Researcher: The target is an MSMEG_0570 family protein from Gordonia.

Target sequence: MPEMTVQVRWPDGLFRQYYSPSLVLHDHLAPGSYRVDDFRLRATTALEEASARVRAKYGFACTSAAASAEAIVSDAARHPDSAEVEVVSMYPPLPAHTVSTPVVASLHPGSTSGEKDS

Starting minibinder: SPFLSERQAERIAELLRRLRDLFRRNGDEQIHVADQAERIFRVIIENGDEDDVWFFDNFLNFHKRRTTNPEARELFRELIRELRAR

Folding the sequences together gives this model.
Amino acid sequence: MPEMTVQVRWPDGLFRQYYSPSLVLHDHLAPGSYRVDDFRLRATTALEEASARVRAKYGFACTSAAASAEAIVSDAARHPDSAEVEVVSMYPPLPAHTVSTPVVASLHPGSTSGEKDS
Amino acid sequence: SPFLSERQAERIAELLRRLRDLFRRNGDEQIHVADQAERIFRVIIENGDEDDVWFFDNFLNFHKRRTTNPEARELFRELIRELRAR
Repeated sequence: MPEMTVQVRWPDGLFRQYYSPSLVLHDHLAPGSYRVDDFRLRATTALEEASARVRAKYGFACTSAAASAEAIVSDAARHPDSAEVEVVSMYPPLPAHTVSTPVVASLHPGSTSGEKDS
Repeated sequence: SPFLSERQAERIAELLRRLRDLFRRNGDEQIHVADQAERIFRVIIENGDEDDVWFFDNFLNFHKRRTTNPEARELFRELIRELRAR
């Protein structure tokens, strides 16, 4: 139903919204502040992972993941690497039992799409 | 089917056929979108899970927003409506 979206405030105050074809962004990001270079790396790594899963399952390159990655790279290039960018929100949020604690590398909450009942 | 009724699947299949026919007229890149949509749909009806349905919804929305063809945008909108009607 709804796309996963990340709303970001860049160092110049500009708000941007990026789309992901899967919840995998939650494995790499949480609301809060990041260096521009760190955000770019985390976001593009997540989108590469999402694209790889698409390729493995459906047999084609994911255009929406590539478009989001290109937009993030382009937006990040307008700012110094050490400047701060804020992840303002991530929608939909993770279900309550799939915590965004410091991710144990490769933790993958994909099978918990949608919220469990209360 | 736990995710799509037989009627929904039939209506989606017909809409995908119309989308393919439309894109055949418009150029190479857009025909690949119809092929990709059909691949996702086939996974859903054969052995898909909730993640596949979610992916299909996102896929359709992404291409609806990017297309410059109003007929294609309408077909994407109809596909999304059918997918969410369950």

Modeller: All structures and effects discussed here are a model's predictions, unverified by measurement.

Researcher: In the binder's second helix, Ile40 rests against target Tyr58 and Phe60. In its third, Asp52 forms a salt bridge with target Lys57 and a hydrogen bond to Tyr58. What's the verdict on isoleucine 40 to methionine with aspartate 52 to methionine?

Modeller: Unfavourable, with much weaker predicted binding and no reliable placement on the target. Methionine cannot reproduce the aspartate's polar bonds, a plausible cause, but either substitution could be responsible.

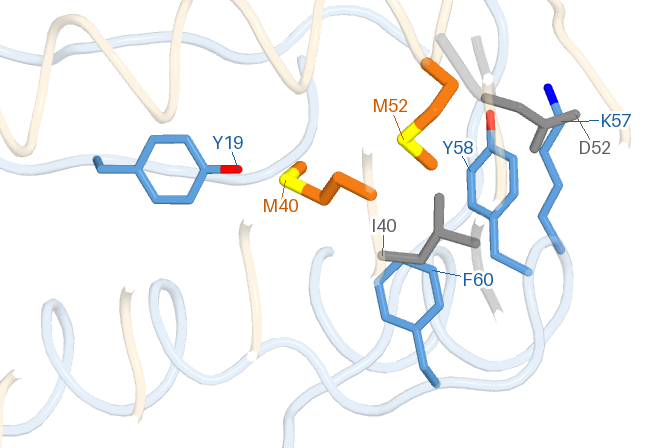
Isoleucine 40 and aspartate 52 to methionine, with old side chains gray, new ones orange, and target Tyr19, Lys57, Tyr58 and Phe60 blue. In every panel, a dashed line is a polar contact in that particular model; the description keeps to bonds found in a majority of the models.

Researcher: Binder Asp51, in the third helix, has no lasting target contact. Does aspartate 51 to tyrosine strengthen, weaken or preserve binding?

Modeller: Preserves it, by this estimate. The ring only grazes target Met1 and Pro2, probably too lightly to matter. The parent sequence stays.

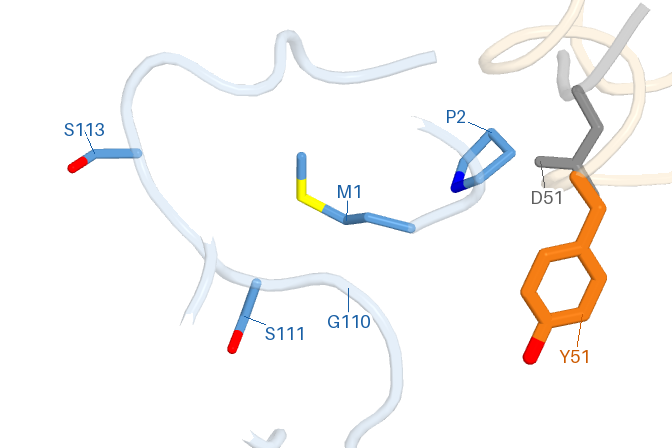
Aspartate 51 to tyrosine, with target Met1 and Pro2.

Researcher: On the same helix, Asn58 touches target Glu3. Would asparagine 58 to tyrosine be a step backward?

Modeller: No, the prediction is more like standing still. The binder shifts, and the tyrosine meets target Glu3, Ser20, Pro21 and Ser64, hydrogen-bonding to Ser64. Those additions bring no evident gain.

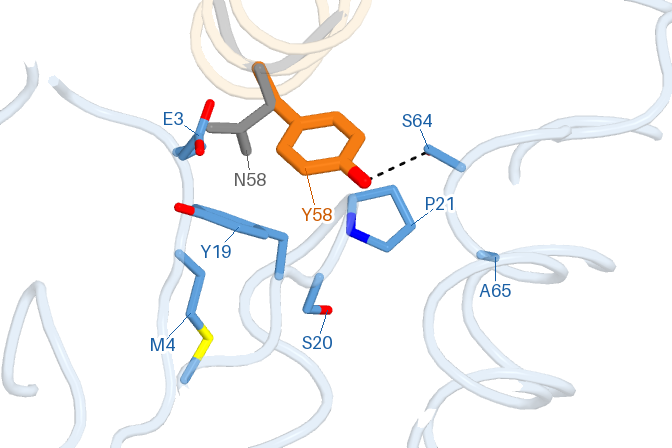
Asparagine 58 to tyrosine, the old binder overlaid on the new pose, with target Glu3, Ser20, Pro21 and Ser64.

Researcher: Arg65, further along, makes no consistent contact. Arginine 65 to methionine would impair recognition. True?

Modeller: Not true; predicted recognition stays steady. Methionine doesn't engage the target either. The pose moves, with binder Asp52 settling against target Tyr58 and binder Trp54 leaving target Glu3.

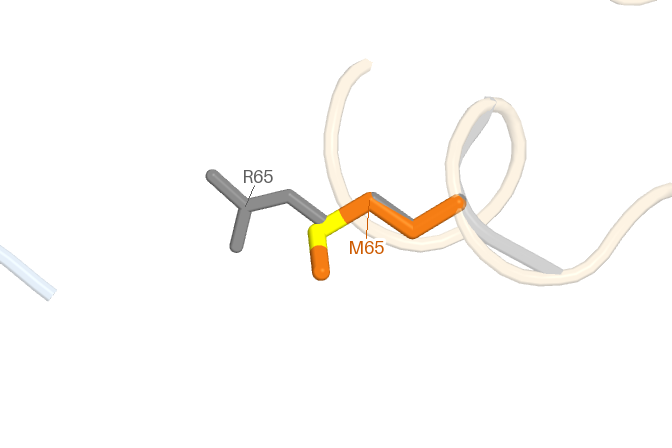
Arginine 65 to methionine, the old binder overlaid on the new pose.

Researcher: Does asparagine 61 to threonine, at another third-helix position without steady contact, leave binding intact?

Modeller: Yes, essentially untouched in the model. Threonine also stays clear of the target, which presumably explains it.

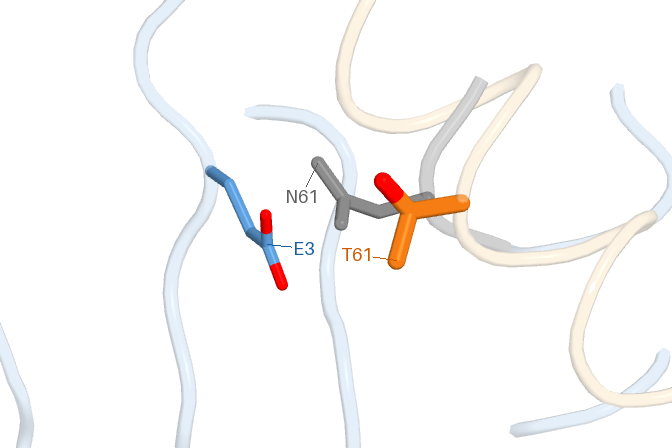
Asparagine 61 to threonine, with target Glu3.

Researcher: Gln36, in the binder's second helix, lies against target Phe60. Would glutamine 36 to methionine make binding worse or better?

Modeller: Worse, the model predicts, and the mutant's position becomes uncertain. Methionine is similar in length, so the glutamine's polar amide may matter.

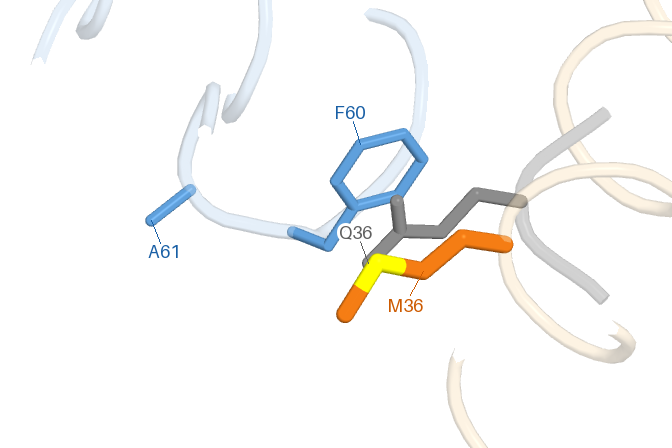
Glutamine 36 to methionine, with target Phe60 and Ala61.

Researcher: Binder Trp54, in the third helix, hydrogen-bonds to the backbone of target Pro2 and covers Glu3, Met4, Pro21 and Ser22. Binder Asn58 touches Glu3. What's the verdict on tryptophan 54 to arginine with asparagine 58 to histidine?

Modeller: Favourable: predicted binding improves, and this becomes the parent sequence. Arg54 only brushes Glu3, while His58 sits against target Tyr19 and Ser64, hydrogen-bonding to the serine. Binder Arg39 also reaches target Phe60. The helix may seat better, though this mutant cannot apportion the credit.

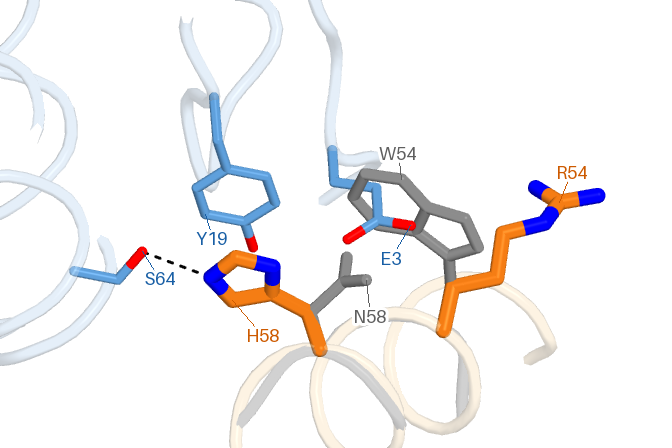
Tryptophan 54 to arginine and asparagine 58 to histidine, the old binder overlaid on the new pose, with target Glu3, Tyr19 and Ser64.

Researcher: Val43, in the second helix, contacts target Tyr58. What's your best estimate for valine 43 to alanine?

Modeller: Binding is preserved, by this estimate. Alanine still reaches Tyr58, so a methyl group seems sufficient. The parent sequence keeps valine.

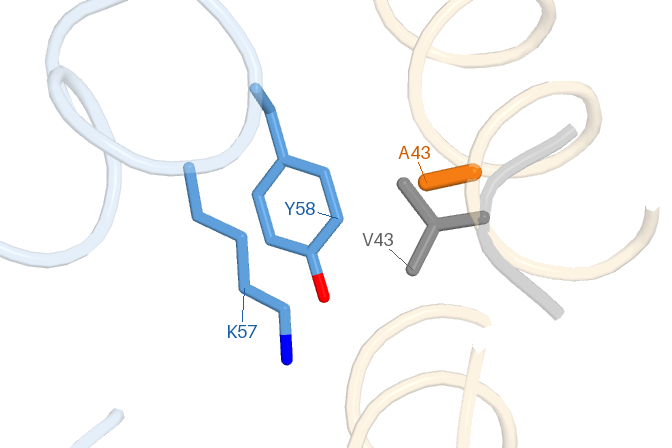
Valine 43 to alanine, with target Lys57 and Tyr58.

Researcher: Binder Arg54 just skims target Glu3. Would arginine 54 to histidine be a step backward?

Modeller: No, it is expected to hold level. Histidine skims Glu3 too, and binder Asp51 gains a hydrogen bond to the backbone of target Met1. Arginine appears dispensable in this setting.

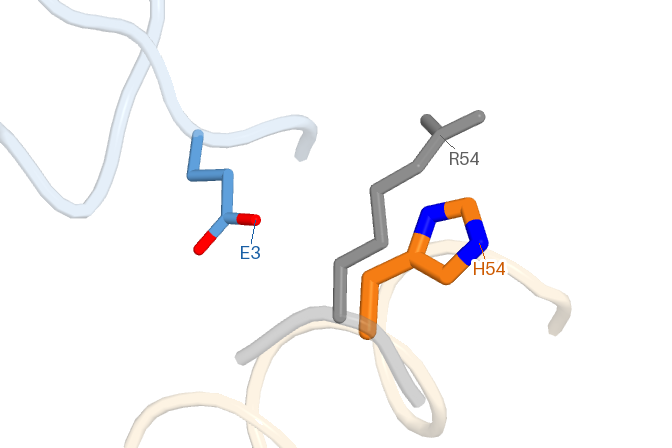
Arginine 54 to histidine, with target Glu3.

Researcher: Back at binder Gln36, against target Phe60: glutamine 36 to tyrosine would impair recognition. True?

Modeller: True, predicted recognition is impaired. Tyrosine still touches Phe60, but binder Arg39 leaves that ring and hydrogen-bonds to the backbone of target Gly59. As with methionine, a more hydrophobic side chain seems a poor replacement for the amide.

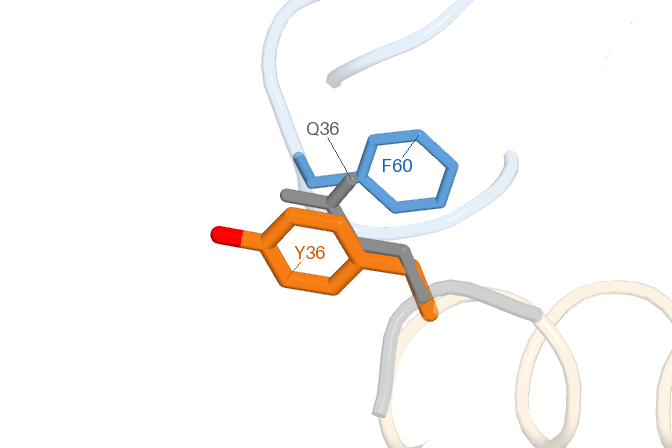
Glutamine 36 to tyrosine, with target Phe60.

Researcher: Phe59, in the binder's third helix, also leans on target Phe60. Does phenylalanine 59 to histidine leave binding intact?

Modeller: Yes, and the model has it improving, so this is the new parent sequence. His59 makes no steady target contact, while binder Asp51 gains a hydrogen bond to the target's Met1 backbone. That bond also appeared with His54, without benefit, so the contacts don't explain the gain.

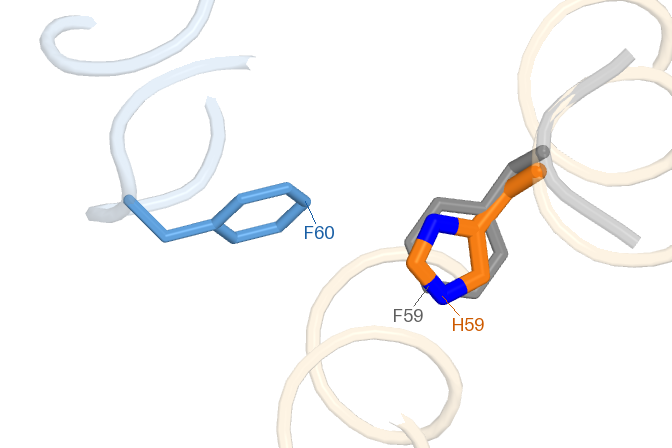
Phenylalanine 59 to histidine, with target Phe60.

Researcher: With binder Arg54 still lightly touching target Glu3, would arginine 54 to glutamate be worse or better?

Modeller: Neither, as modelled. Two negative charges end up close together, but perhaps water screens them.

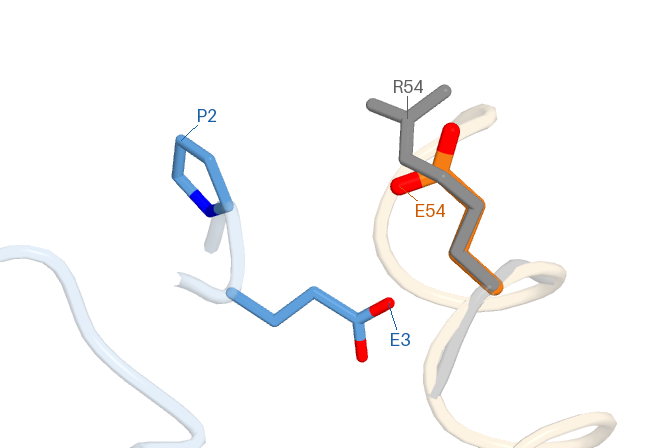
Arginine 54 to glutamate, with target Pro2 and Glu3.

Researcher: At that same light contact, what's the verdict on arginine 54 to tryptophan, the original residue?

Modeller: Unfavourable, with far weaker predicted binding. Tryptophan merely brushes target Glu3 and recovers none of its earlier hold, although binder Asp49 gains a salt bridge to target Lys57. Since arginine, histidine and glutamate are tolerated, the large double ring may no longer suit this interface.

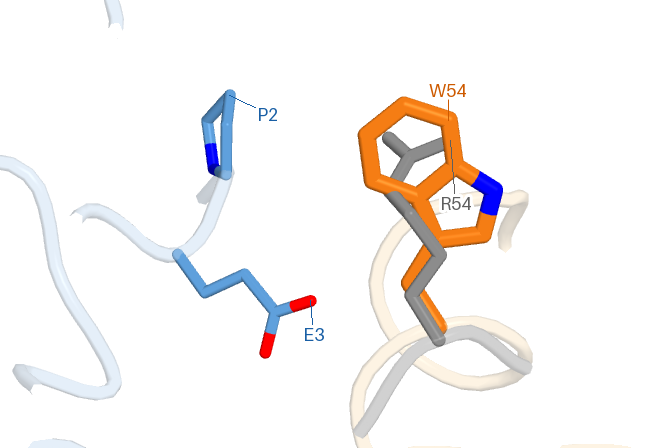
Arginine 54 to tryptophan, with target Pro2 and Glu3.

Researcher: Binder Asp51 now touches target Met1 and Pro2 and hydrogen-bonds to the Met1 backbone. What's your estimate for aspartate 51 to tyrosine here?

Modeller: It strengthens binding, by this estimate, and is carried forward. The ring lies against Met1 and Pro2, a suitably nonpolar surface, and binder Arg54 forms a salt bridge with target Glu3. This substitution was neutral earlier, so the intervening changes probably bring the ring into useful reach.

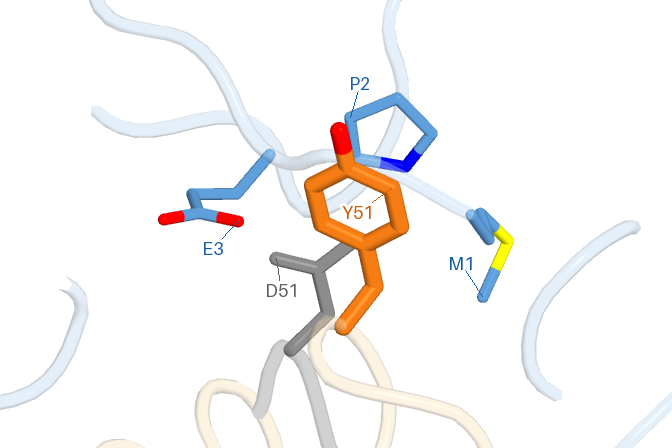
Aspartate 51 to tyrosine, with target Met1, Pro2 and Glu3.

Researcher: Arg24 in the first helix and His32 in the second have no stable target contacts. Would arginine 24 to alanine with histidine 32 to glutamate be a step backward?

Modeller: No, more like standing still in the prediction, likely because neither replacement engages the target.

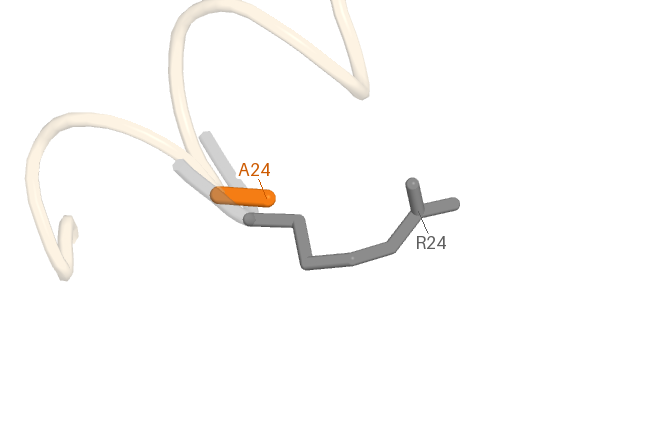
Arginine 24 to alanine, with no target residue close by.

Researcher: Binder Tyr51 rests on target Met1 and Pro2, while Phe76, in the fourth helix, lacks steady contact. Tyrosine 51 to aspartate with phenylalanine 76 to tyrosine would impair recognition. True?

Modeller: True, according to the model. Asp51 touches both residues and regains its backbone hydrogen bond, but the salt bridge from binder Arg54 to target Glu3 disappears. Tyr76 stays off the target. Undoing the previous gain is the likely cause, though Tyr76 could contribute.

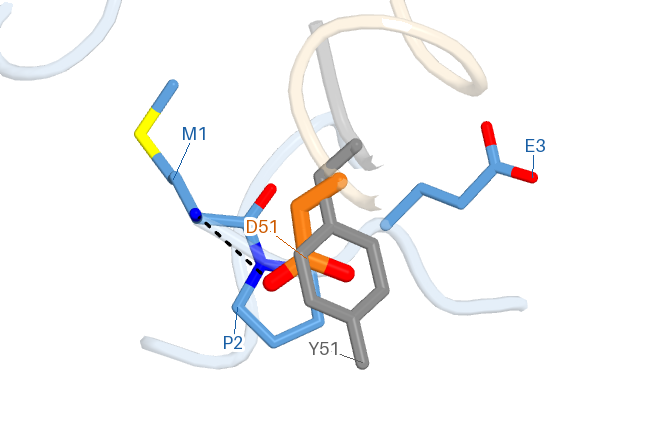
Tyrosine 51 to aspartate, with target Met1, Pro2 and Glu3.

Researcher: Neither Glu14, in the first helix, nor Asn61 holds a target contact. Does glutamate 14 to arginine with asparagine 61 to serine leave binding intact?

Modeller: Yes, predicted binding is essentially untouched. Both positions remain outside the interface, so the parent sequence stands.

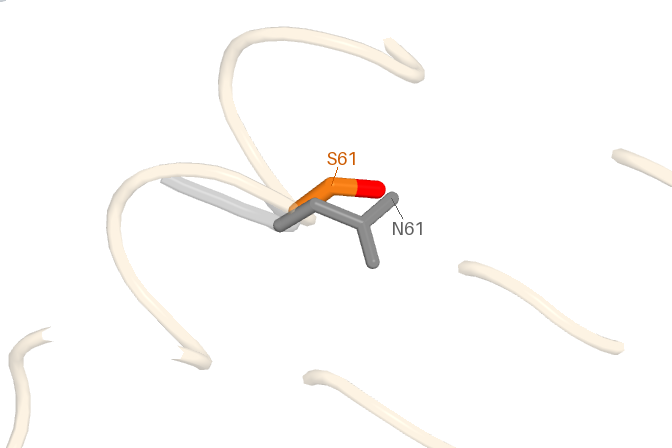
Asparagine 61 to serine, with no target residue close by.

Researcher: Binder Gln36 still sits against target Phe60. Would glutamine 36 to glycine be worse or better?

Modeller: Much worse in the prediction, with no dependable bound arrangement. Glycine removes the side chain and may loosen the helix. Taken with methionine and tyrosine, this suggests that both the glutamine's shape and its polarity count.

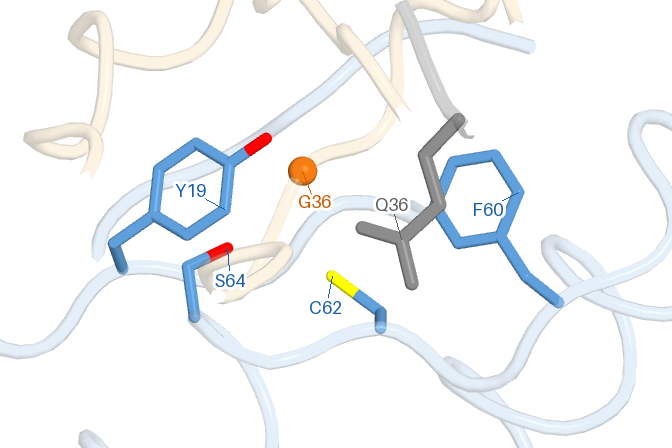
Glutamine 36 to glycine, overlaid on the parent's pose, with target Tyr19, Phe60, Cys62 and Ser64.

Researcher: Binder Asp52 bonds to target Lys57 and Tyr58, and binder Phe62, in the same helix, lies against target Thr63, Ser64 and Ala67. What's the verdict on aspartate 52 to tyrosine with phenylalanine 62 to leucine?

Modeller: Unfavourable, with far weaker predicted binding and no convincing docked position. Tyrosine cannot make the salt bridge, and leucine offers less surface than phenylalanine. Either loss could be responsible.

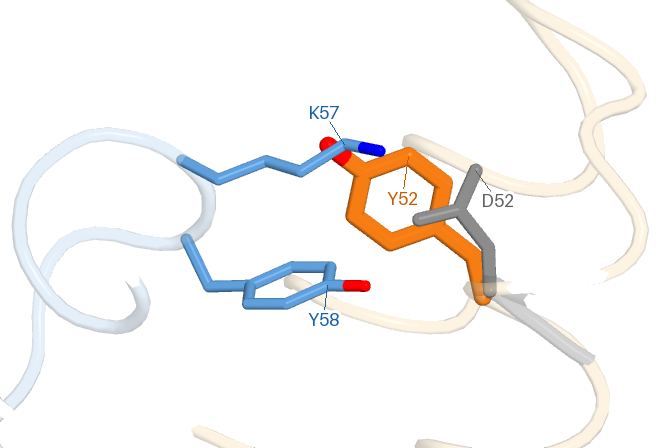
Aspartate 52 to tyrosine, overlaid on the parent's pose, with target Lys57 and Tyr58.

Researcher: Which design comes out best overall?

Modeller: The one carrying aspartate 51 to tyrosine, tryptophan 54 to arginine, asparagine 58 to histidine and phenylalanine 59 to histidine. Its interface is confidently modelled, and it is predicted to bind far better than the start.

Its sequence: SPFLSERQAERIAELLRRLRDLFRRNGDEQIHVADQAERIFRVIIENGDEYDVRFFDHHLNFHKRRTTNPEARELFRELIRELRAR

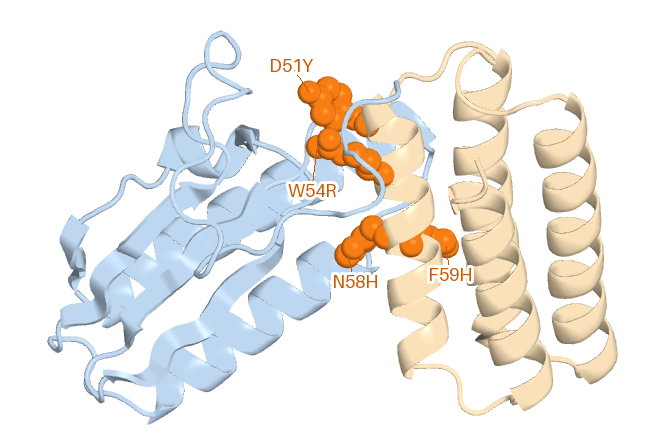
The final complex, target pale blue and binder pale orange, with side chains that differ from the start as orange spheres.

Researcher: What does this target want from a binder?

Modeller: The predictions favour a second helix that covers target Tyr58 and Phe60 with Gln36, Arg39, Ile40 and a small nonpolar residue at 43. On the third helix, they favour Tyr51 against target Met1 and Pro2, a polar residue at 54 near Glu3, His58 bonding to Ser64, and histidine over phenylalanine at 59.

Binder Asp52 supplies a negative charge for target Lys57, and Phe62 a ring for the Thr63 to Ala67 stretch. Both look worth keeping, as does Ile40, though each is changed only in a double mutant. Binder Phe55, against target Pro21, Val54, Tyr58 and Cys62, and binder His63, against Thr63, complete the interface but are untested.

The predictions argue against replacing Gln36 or restoring tryptophan at 54, and show no gain from the substitutions tried at positions that stay outside the interface.